# Antibody design against a halobacterial output domain

The target is a halobacterial output domain-containing protein from Haloarcula.

Target sequence: MKRPVDPSTPVHIAVKETIAALEDCHPTQLGSLEMVVDGERLDAVLDAPSEELPMLFQYCGYTVSVDDTGTLCVEN

Starting antibody Fv, with each chain numbered sequentially: VH: QVHLVQSGAEVKKPGASVKVSCKASGYNVRNSPIHWVRQAPGQRLEWMGWIHLGRRATRYSQKFQDRVTITRDTSASTAYMELSSLRSEDTAVYYCALIDRRSDYNGLGIWGQGTMVTVSS VL: DIVMTQSPDSLAVSLGERATINCKSSQNLSPFSKTVIRLAWYQQKPGQPPKLLFYWASSRASGVPDRFSGSGSGTDFTLTISSLQAEDVAVYYCHQNGQYPYTFGGGTKVEIK

A model of the two together, with the target as the first chain:
Amino acid sequence: MKRPVDPSTPVHIAVKETIAALEDCHPTQLGSLEMVVDGERLDAVLDAPSEELPMLFQYCGYTVSVDDTGTLCVEN
Amino acid sequence: QVHLVQSGAEVKKPGASVKVSCKASGYNVRNSPIHWVRQAPGQRLEWMGWIHLGRRATRYSQKFQDRVTITRDTSASTAYMELSSLRSEDTAVYYCALIDRRSDYNGLGIWGQGTMVTVSS
Amino acid sequence: DIVMTQSPDSLAVSLGERATINCKSSQNLSPFSKTVIRLAWYQQKPGQPPKLLFYWASSRASGVPDRFSGSGSGTDFTLTISSLQAEDVAVYYCHQNGQYPYTFGGGTKVEIK
């Protein structure tokens, strides 16, 4: 699944909402995102140098990536 | 700890403009937009727009788009809301607020103290 | 624009009794999922900014007492105070942040009977 992240939403919240929708569960039922990625770095992803992108990590059995255009990709 | 401090109360005449400041402090405040919300006496809260401190992204409510300008000063971690062509119905408390990223809340968890703007002839 | 309609406009409840506040949206607040709902509840006391109580309809913000609960899906949402306390006297607002412009309900004033 690919989607742009609305700037009004912190990236870490957008990740939780996207995966909760895929899992058909409440976002609060997901494990702690801080256990797999630095939340501060994730939320600042669009300010990161292009050589550090895309940001890639595993969460809830999904491969999650965020690129420099603000596109969130979630695949299993 | 993230907190928001707003500029003081203002009294304006109809037709004037007002510029309210909202200084953000705390870790990574640049990662969540600062929203502007107003409340006229006895009325509901009304969302006006937001500005992202880190990315210069801005969004306005269509109702205010012709009269409101939301800006920022990144070096001061401050957002500004300017409302022009003031009328008496613009008398309200103006708040800034943001989503508290540390608590994973999808809701406005941190609010400024509010700025009373009174428009009277 | 999504219209948020609260009922009642005000209610008076005896200490220790249940207060029930309803909020109805003019459109479904969760187009992708029944469980990801961009609906929040705020408490506002006189002279103070709003305080976040719930987000995602039913998720409790830190420091909100257990007597408060949020529920609902689709277009119909409820905030319940199971045993009203004196400090719960306030105006309560629902708020949707799923579609621009973000909109608030008209508020429900809760008073002690």

The structures and effects described here come from computation and have not been checked by measurement.

## The CDR1 loops

Light V36I, in CDR-L1, is predicted to impair binding relative to the starting design, our initial template. Valine packs against the target's Glu17, Ala20, Ala21 and Pro27, whereas isoleucine loses both alanines. The extra carbon probably fits poorly against this helix.

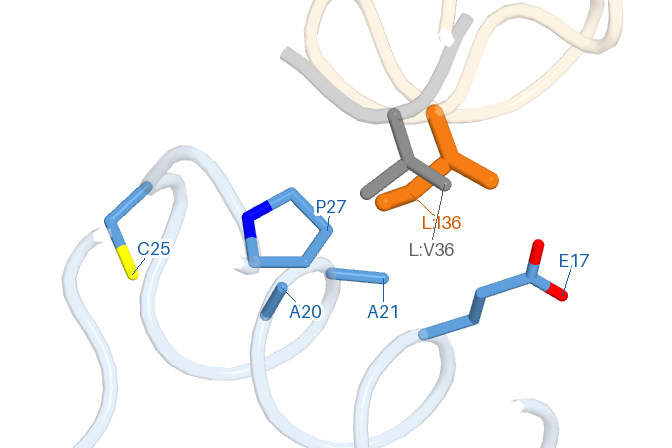
Light V36I near target Glu17, Ala20, Ala21 and Pro27, with the old side chain gray, the new one orange and target residues blue. Dashes in these pictures mark polar contacts in a single prediction; the description keeps to bonds found in a majority of the models.

Combining heavy N31Y in CDR-H1 with light P31Y in CDR-L1 is predicted to be beneficial. The heavy tyrosine keeps asparagine's contacts with target Asp43 and Ala44, and the light tyrosine reaches target Glu17, where proline had no steady partner. Broader ring surfaces may outweigh the packing that heavy Tyr27 and Asn28 lose on target Glu40, though either substitution could be responsible. This becomes the template.

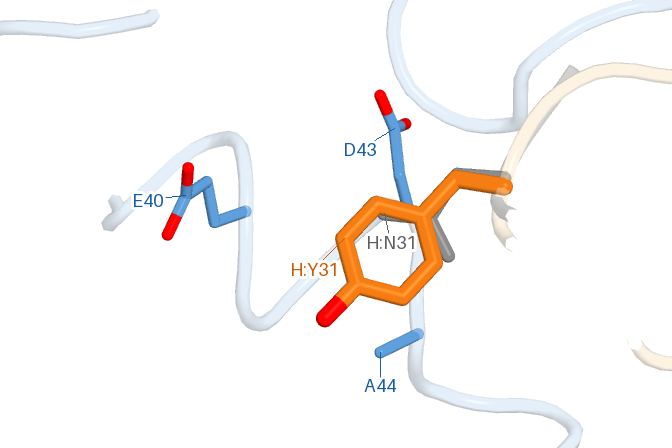
Heavy N31Y beside target Glu40, Asp43 and Ala44.

With heavy S32H and light F32L, in the same loops, the candidate is predicted to bind more tightly. Histidine reaches target Pro10 and Asp43, where serine made no lasting contact. Leucine retains phenylalanine's packing on target Arg3 and Ala21 and adds Glu17. One or both gains apparently offset a lost salt bridge between heavy Arg101 and target Asp43, and both substitutions are carried forward.

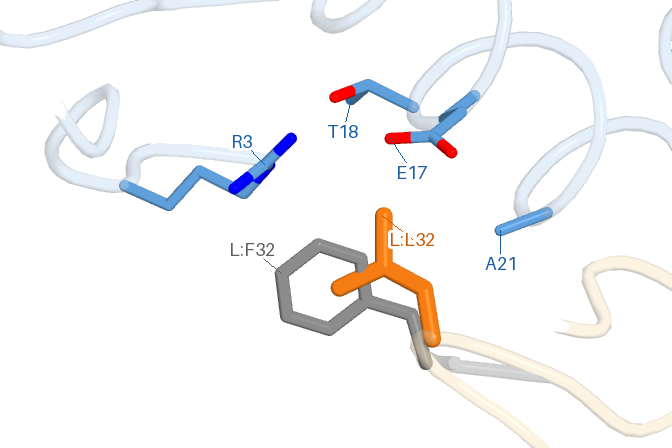
Light F32L among target Arg3, Glu17, Thr18 and Ala21.

Heavy Y31I together with light Y31E is predicted to destabilize the complex severely. In the template, heavy Tyr31 spans target Asp43, Ala44 and Asp47; isoleucine keeps only Asp43 of these and picks up Glu40. Light Tyr31 merely grazes target Arg3 and Glu17, and glutamate finds no steady partner. Shorter reach and added negative charge near an acidic target are both plausible costs. The template stays.

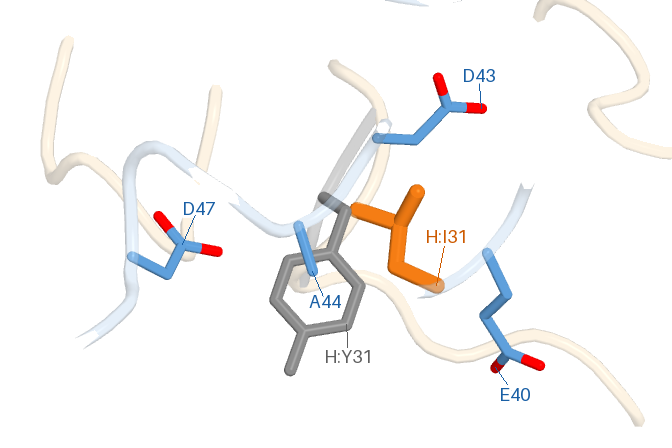
Heavy Y31I with target Glu40, Asp43, Ala44 and Asp47.

Light S33N, in CDR-L1, is predicted to be deleterious and is dropped. Asparagine preserves serine's packing on target Ala21 and adds a hydrogen bond to its backbone, so the contacts do not explain the loss.

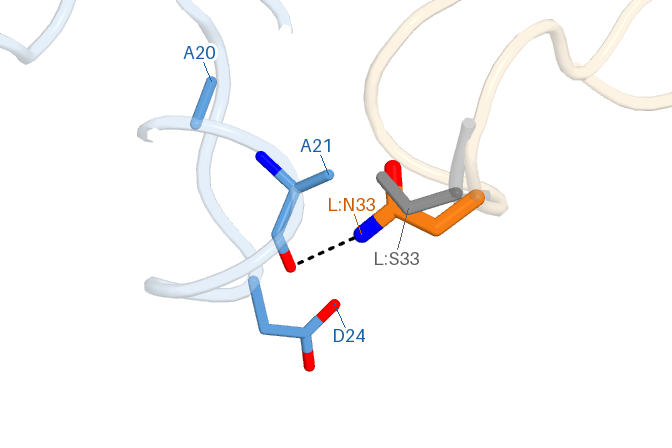
Light S33N next to target Ala20, Ala21 and Asp24.

## CDR-H3 and the surrounding loops

For heavy R101Y, in CDR-H3, the prediction is improved binding. Arginine's salt bridge to target Glu40 gives way to a tyrosine that only brushes His12, Glu40 and Asp43. Meanwhile heavy Tyr31 gains packing on target Leu46, and heavy Arg55 trades target Pro7 for a hydrogen bond to the Asp68 backbone. The benefit may therefore be indirect, arising as neighboring loops settle. This candidate is the new template.

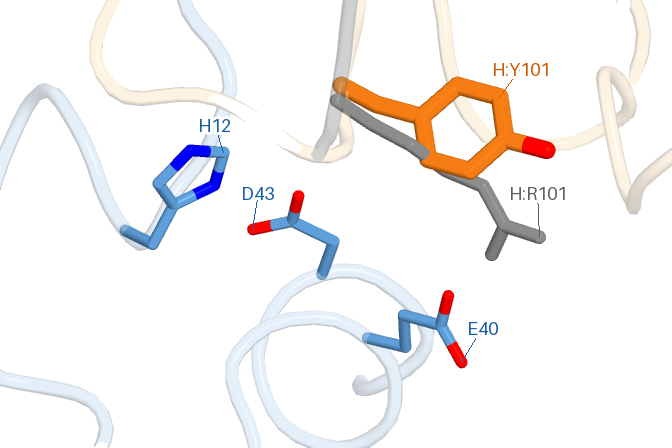
Heavy R101Y near target His12, Glu40 and Asp43.

The CDR-L1 pair light L32F and light V36I is predicted to bind more weakly. Phenylalanine keeps target Arg3 but exchanges Glu17 for Thr18 and Ala21, while isoleucine again loses Ala20 and Ala21. Since V36I was unfavorable alone, the phenylalanine need not be at fault. Neither is kept.

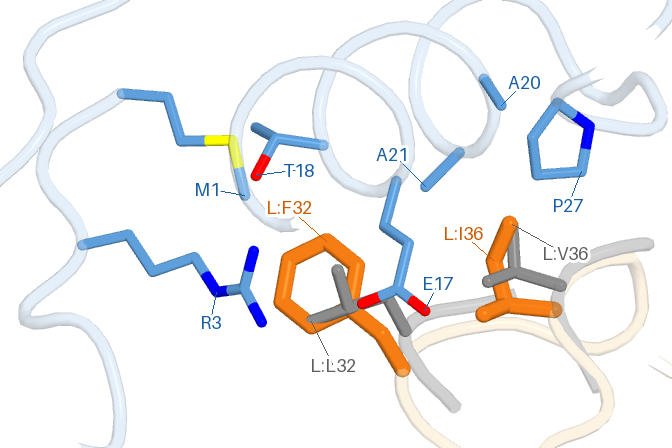
Light V36I and L32F with target Arg3, Glu17, Thr18, Ala20, Ala21 and Pro27.

Heavy R30S in CDR-H1 and heavy R55K in CDR-H2 are together predicted to impair binding, leaving the template unchanged. Serine cannot maintain the salt bridge from heavy Arg30 to target Asp47. Lysine loses arginine's packing on target Leu46 and its bond to the Asp68 backbone, and heavy Tyr31 loses its bond to Asp47. Lysine preserves the charge, so arginine's reach and flat hydrogen-bonding group may matter.

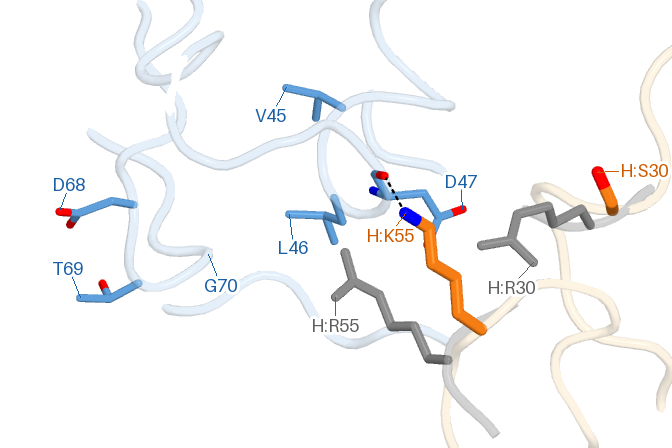
Heavy R55K and R30S beside target Leu46, Asp47 and Asp68.

## Around the target's Pro7 and Glu17

A candidate carrying heavy N106W in CDR-H3 and light R38L in CDR-L1 is predicted to bind far more weakly and is set aside. Both original residues engage target Glu17, asparagine by a hydrogen bond and arginine by a salt bridge. Tryptophan leaves Glu17 and Ile13 for target Ser8 and Thr9, while leucine hardly reaches Glu17 and loses arginine's bond to Thr9. Stripping polar partners from a carboxylate within an interface is probably costly.

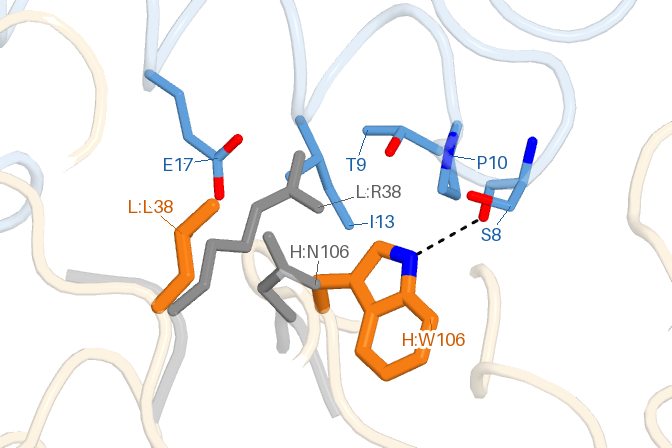
Heavy N106W and light R38L around target Ser8, Thr9, Ile13 and Glu17.

Heavy H52L in CDR-H2, paired with light Y31H, is predicted to destabilize the complex. Leucine largely gives up histidine's packing on target Pro7, and heavy Arg55 loses its bond to target Asp68. At light position 31, either ring only skims target Arg3 and Glu17. The visible losses thus suggest the heavy substitution, without isolating it. The template stands.

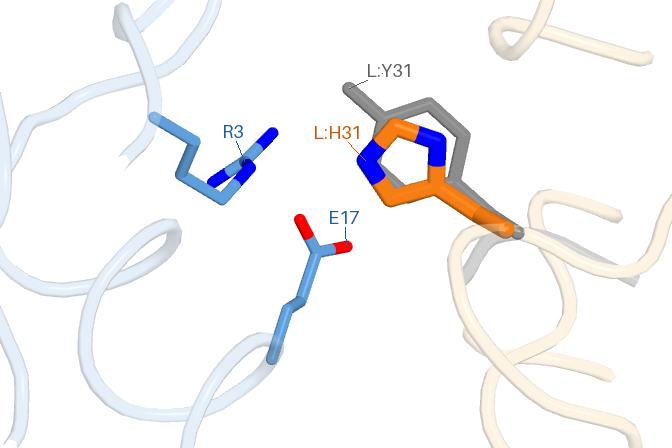
Light Y31H facing target Arg3 and Glu17.

The combination of heavy W50T in CDR-H2 and heavy D104Y in CDR-H3 is predicted to be deleterious. Threonine keeps target Ser8 but loses Pro7, a natural partner for tryptophan's flat face. Tyrosine replaces aspartate's salt bridge to target Lys16 with packing on His12, Leu33 and Glu34. Other heavy residues move onto Pro7, apparently without compensating, and the pair is discarded.

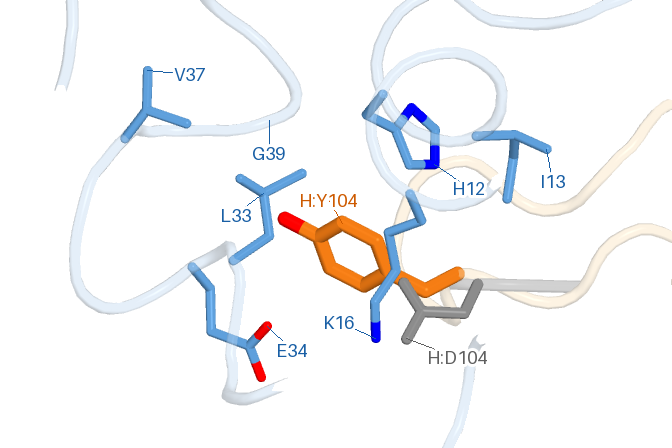
Heavy D104Y with target His12, Lys16, Leu33 and Glu34.

Heavy W50Q with light V36Y is predicted to impair binding greatly, so the template holds. The model cannot place this candidate reliably, leaving no new contacts to interpret. Removing the ring from target Pro7 and Ser8, or crowding valine's site at Ala20 and Ala21, could each contribute.

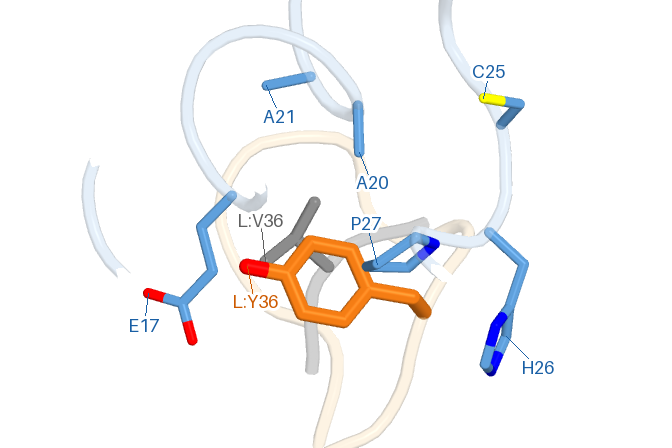
Light V36Y and target Glu17, Ala20, Ala21 and Pro27.

Weaker binding is predicted for heavy R55H plus heavy N106Y. Histidine still packs on target Leu46 but lacks arginine's bond to the Asp68 backbone. Tyrosine keeps target Ile13 but, like tryptophan before it, abandons Glu17 and contacts Thr9. The original polar partners seem better suited to these sites, and both remain.

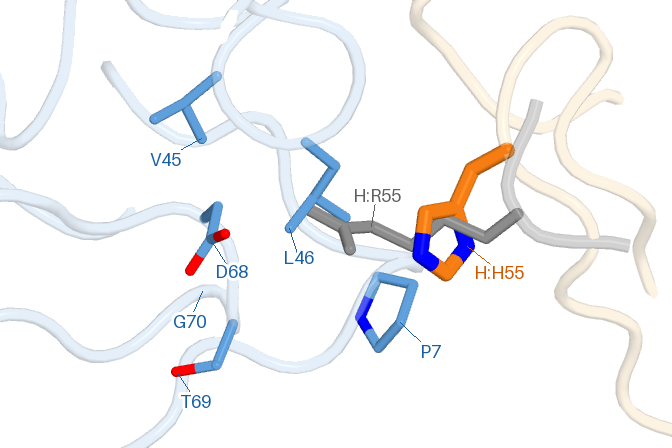
Heavy R55H near target Leu46 and Asp68.

## CDR-L2 and CDR-H1

Light W56N, in CDR-L2, is predicted to destabilize the complex and is not adopted. Tryptophan hydrogen-bonds to target Glu17 while packing across Glu17, Pro27 and Thr28, and its backbone bonds to His26. Asparagine retains only His26. The indole probably suits this site because it combines a broad surface with a hydrogen-bond donor.

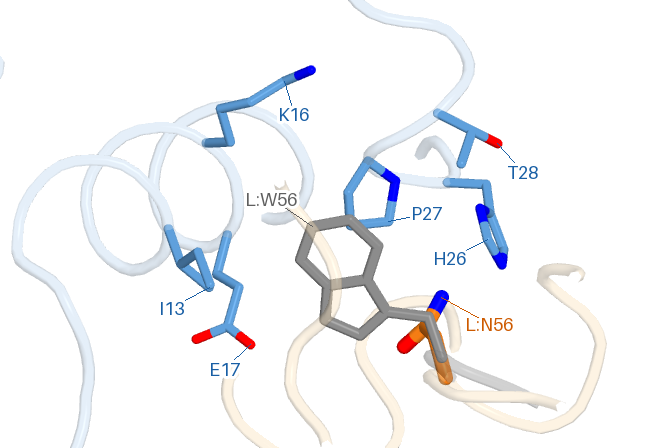
Light W56N among target Glu17, His26, Pro27 and Thr28.

On its own, heavy Y31L is predicted to be deleterious, so tyrosine stays. It lies along target Asp43, Ala44, Leu46 and Asp47 and hydrogen-bonds to Asp47, whereas leucine touches just Glu40 and Ala44. As with isoleucine, the shorter, nonpolar side chain seems unable to span this acidic stretch.

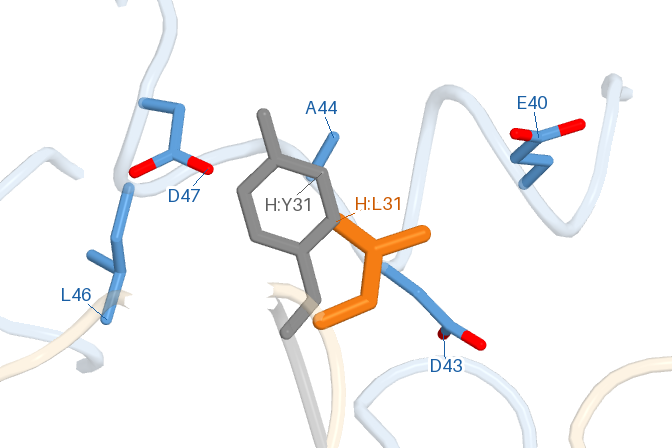
Heavy Y31L beside target Glu40, Asp43, Ala44, Leu46 and Asp47.

Light S59P, in CDR-L2, is predicted to be roughly neutral. Proline packs on target His26 and Thr28, which serine only grazed, but light Ser58 loses its hydrogen bond to His26. The changes may cancel, and the template is retained.

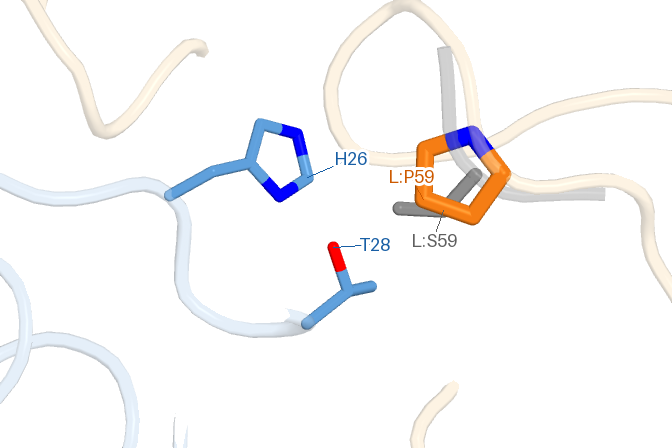
Light S59P next to target His26 and Thr28.

## What the target wants

The best design carries heavy N31Y, S32H and R101Y with light P31Y and F32L. It is predicted to bind far more tightly than the start, with a confidently modelled interface.

Final sequence: VH: QVHLVQSGAEVKKPGASVKVSCKASGYNVRYHPIHWVRQAPGQRLEWMGWIHLGRRATRYSQKFQDRVTITRDTSASTAYMELSSLRSEDTAVYYCALIDYRSDYNGLGIWGQGTMVTVSS VL: DIVMTQSPDSLAVSLGERATINCKSSQNLSYLSKTVIRLAWYQQKPGQPPKLLFYWASSRASGVPDRFSGSGSGTDFTLTISSLQAEDVAVYYCHQNGQYPYTFGGGTKVEIK

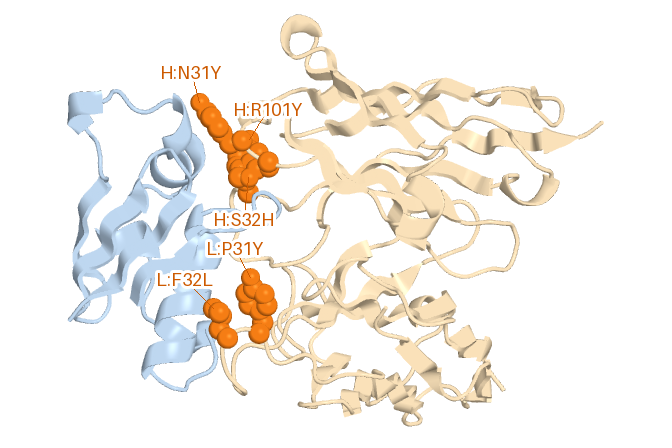
The final complex, target pale blue and binder pale orange, with side chains that differ from the start as orange spheres.

Along the target's Asp43 to Asp47 stretch, the predictions favor long side chains with polar ends: heavy Tyr31 most clearly, supported by heavy Arg30 and Arg55. They favor rings near the target's prolines, with heavy Trp50 and His52 on Pro7 and heavy His32 on Pro10, although these were varied only in pairs.

Target Glu17 appears to need hydrogen-bond donors and positive charge, supplied by light Trp56, light Arg38 and heavy Asn106, while target Lys16 pairs with heavy Asp104. Near target Ala20 and Ala21, small residues such as light Val36 and Ser33 fare best.

The predictions argue against enlarging those small residues, putting aliphatic side chains at heavy position 31, or removing Glu17's polar partners. Not every salt bridge needs preserving, however: at heavy position 101 they prefer a lightly engaged tyrosine to arginine.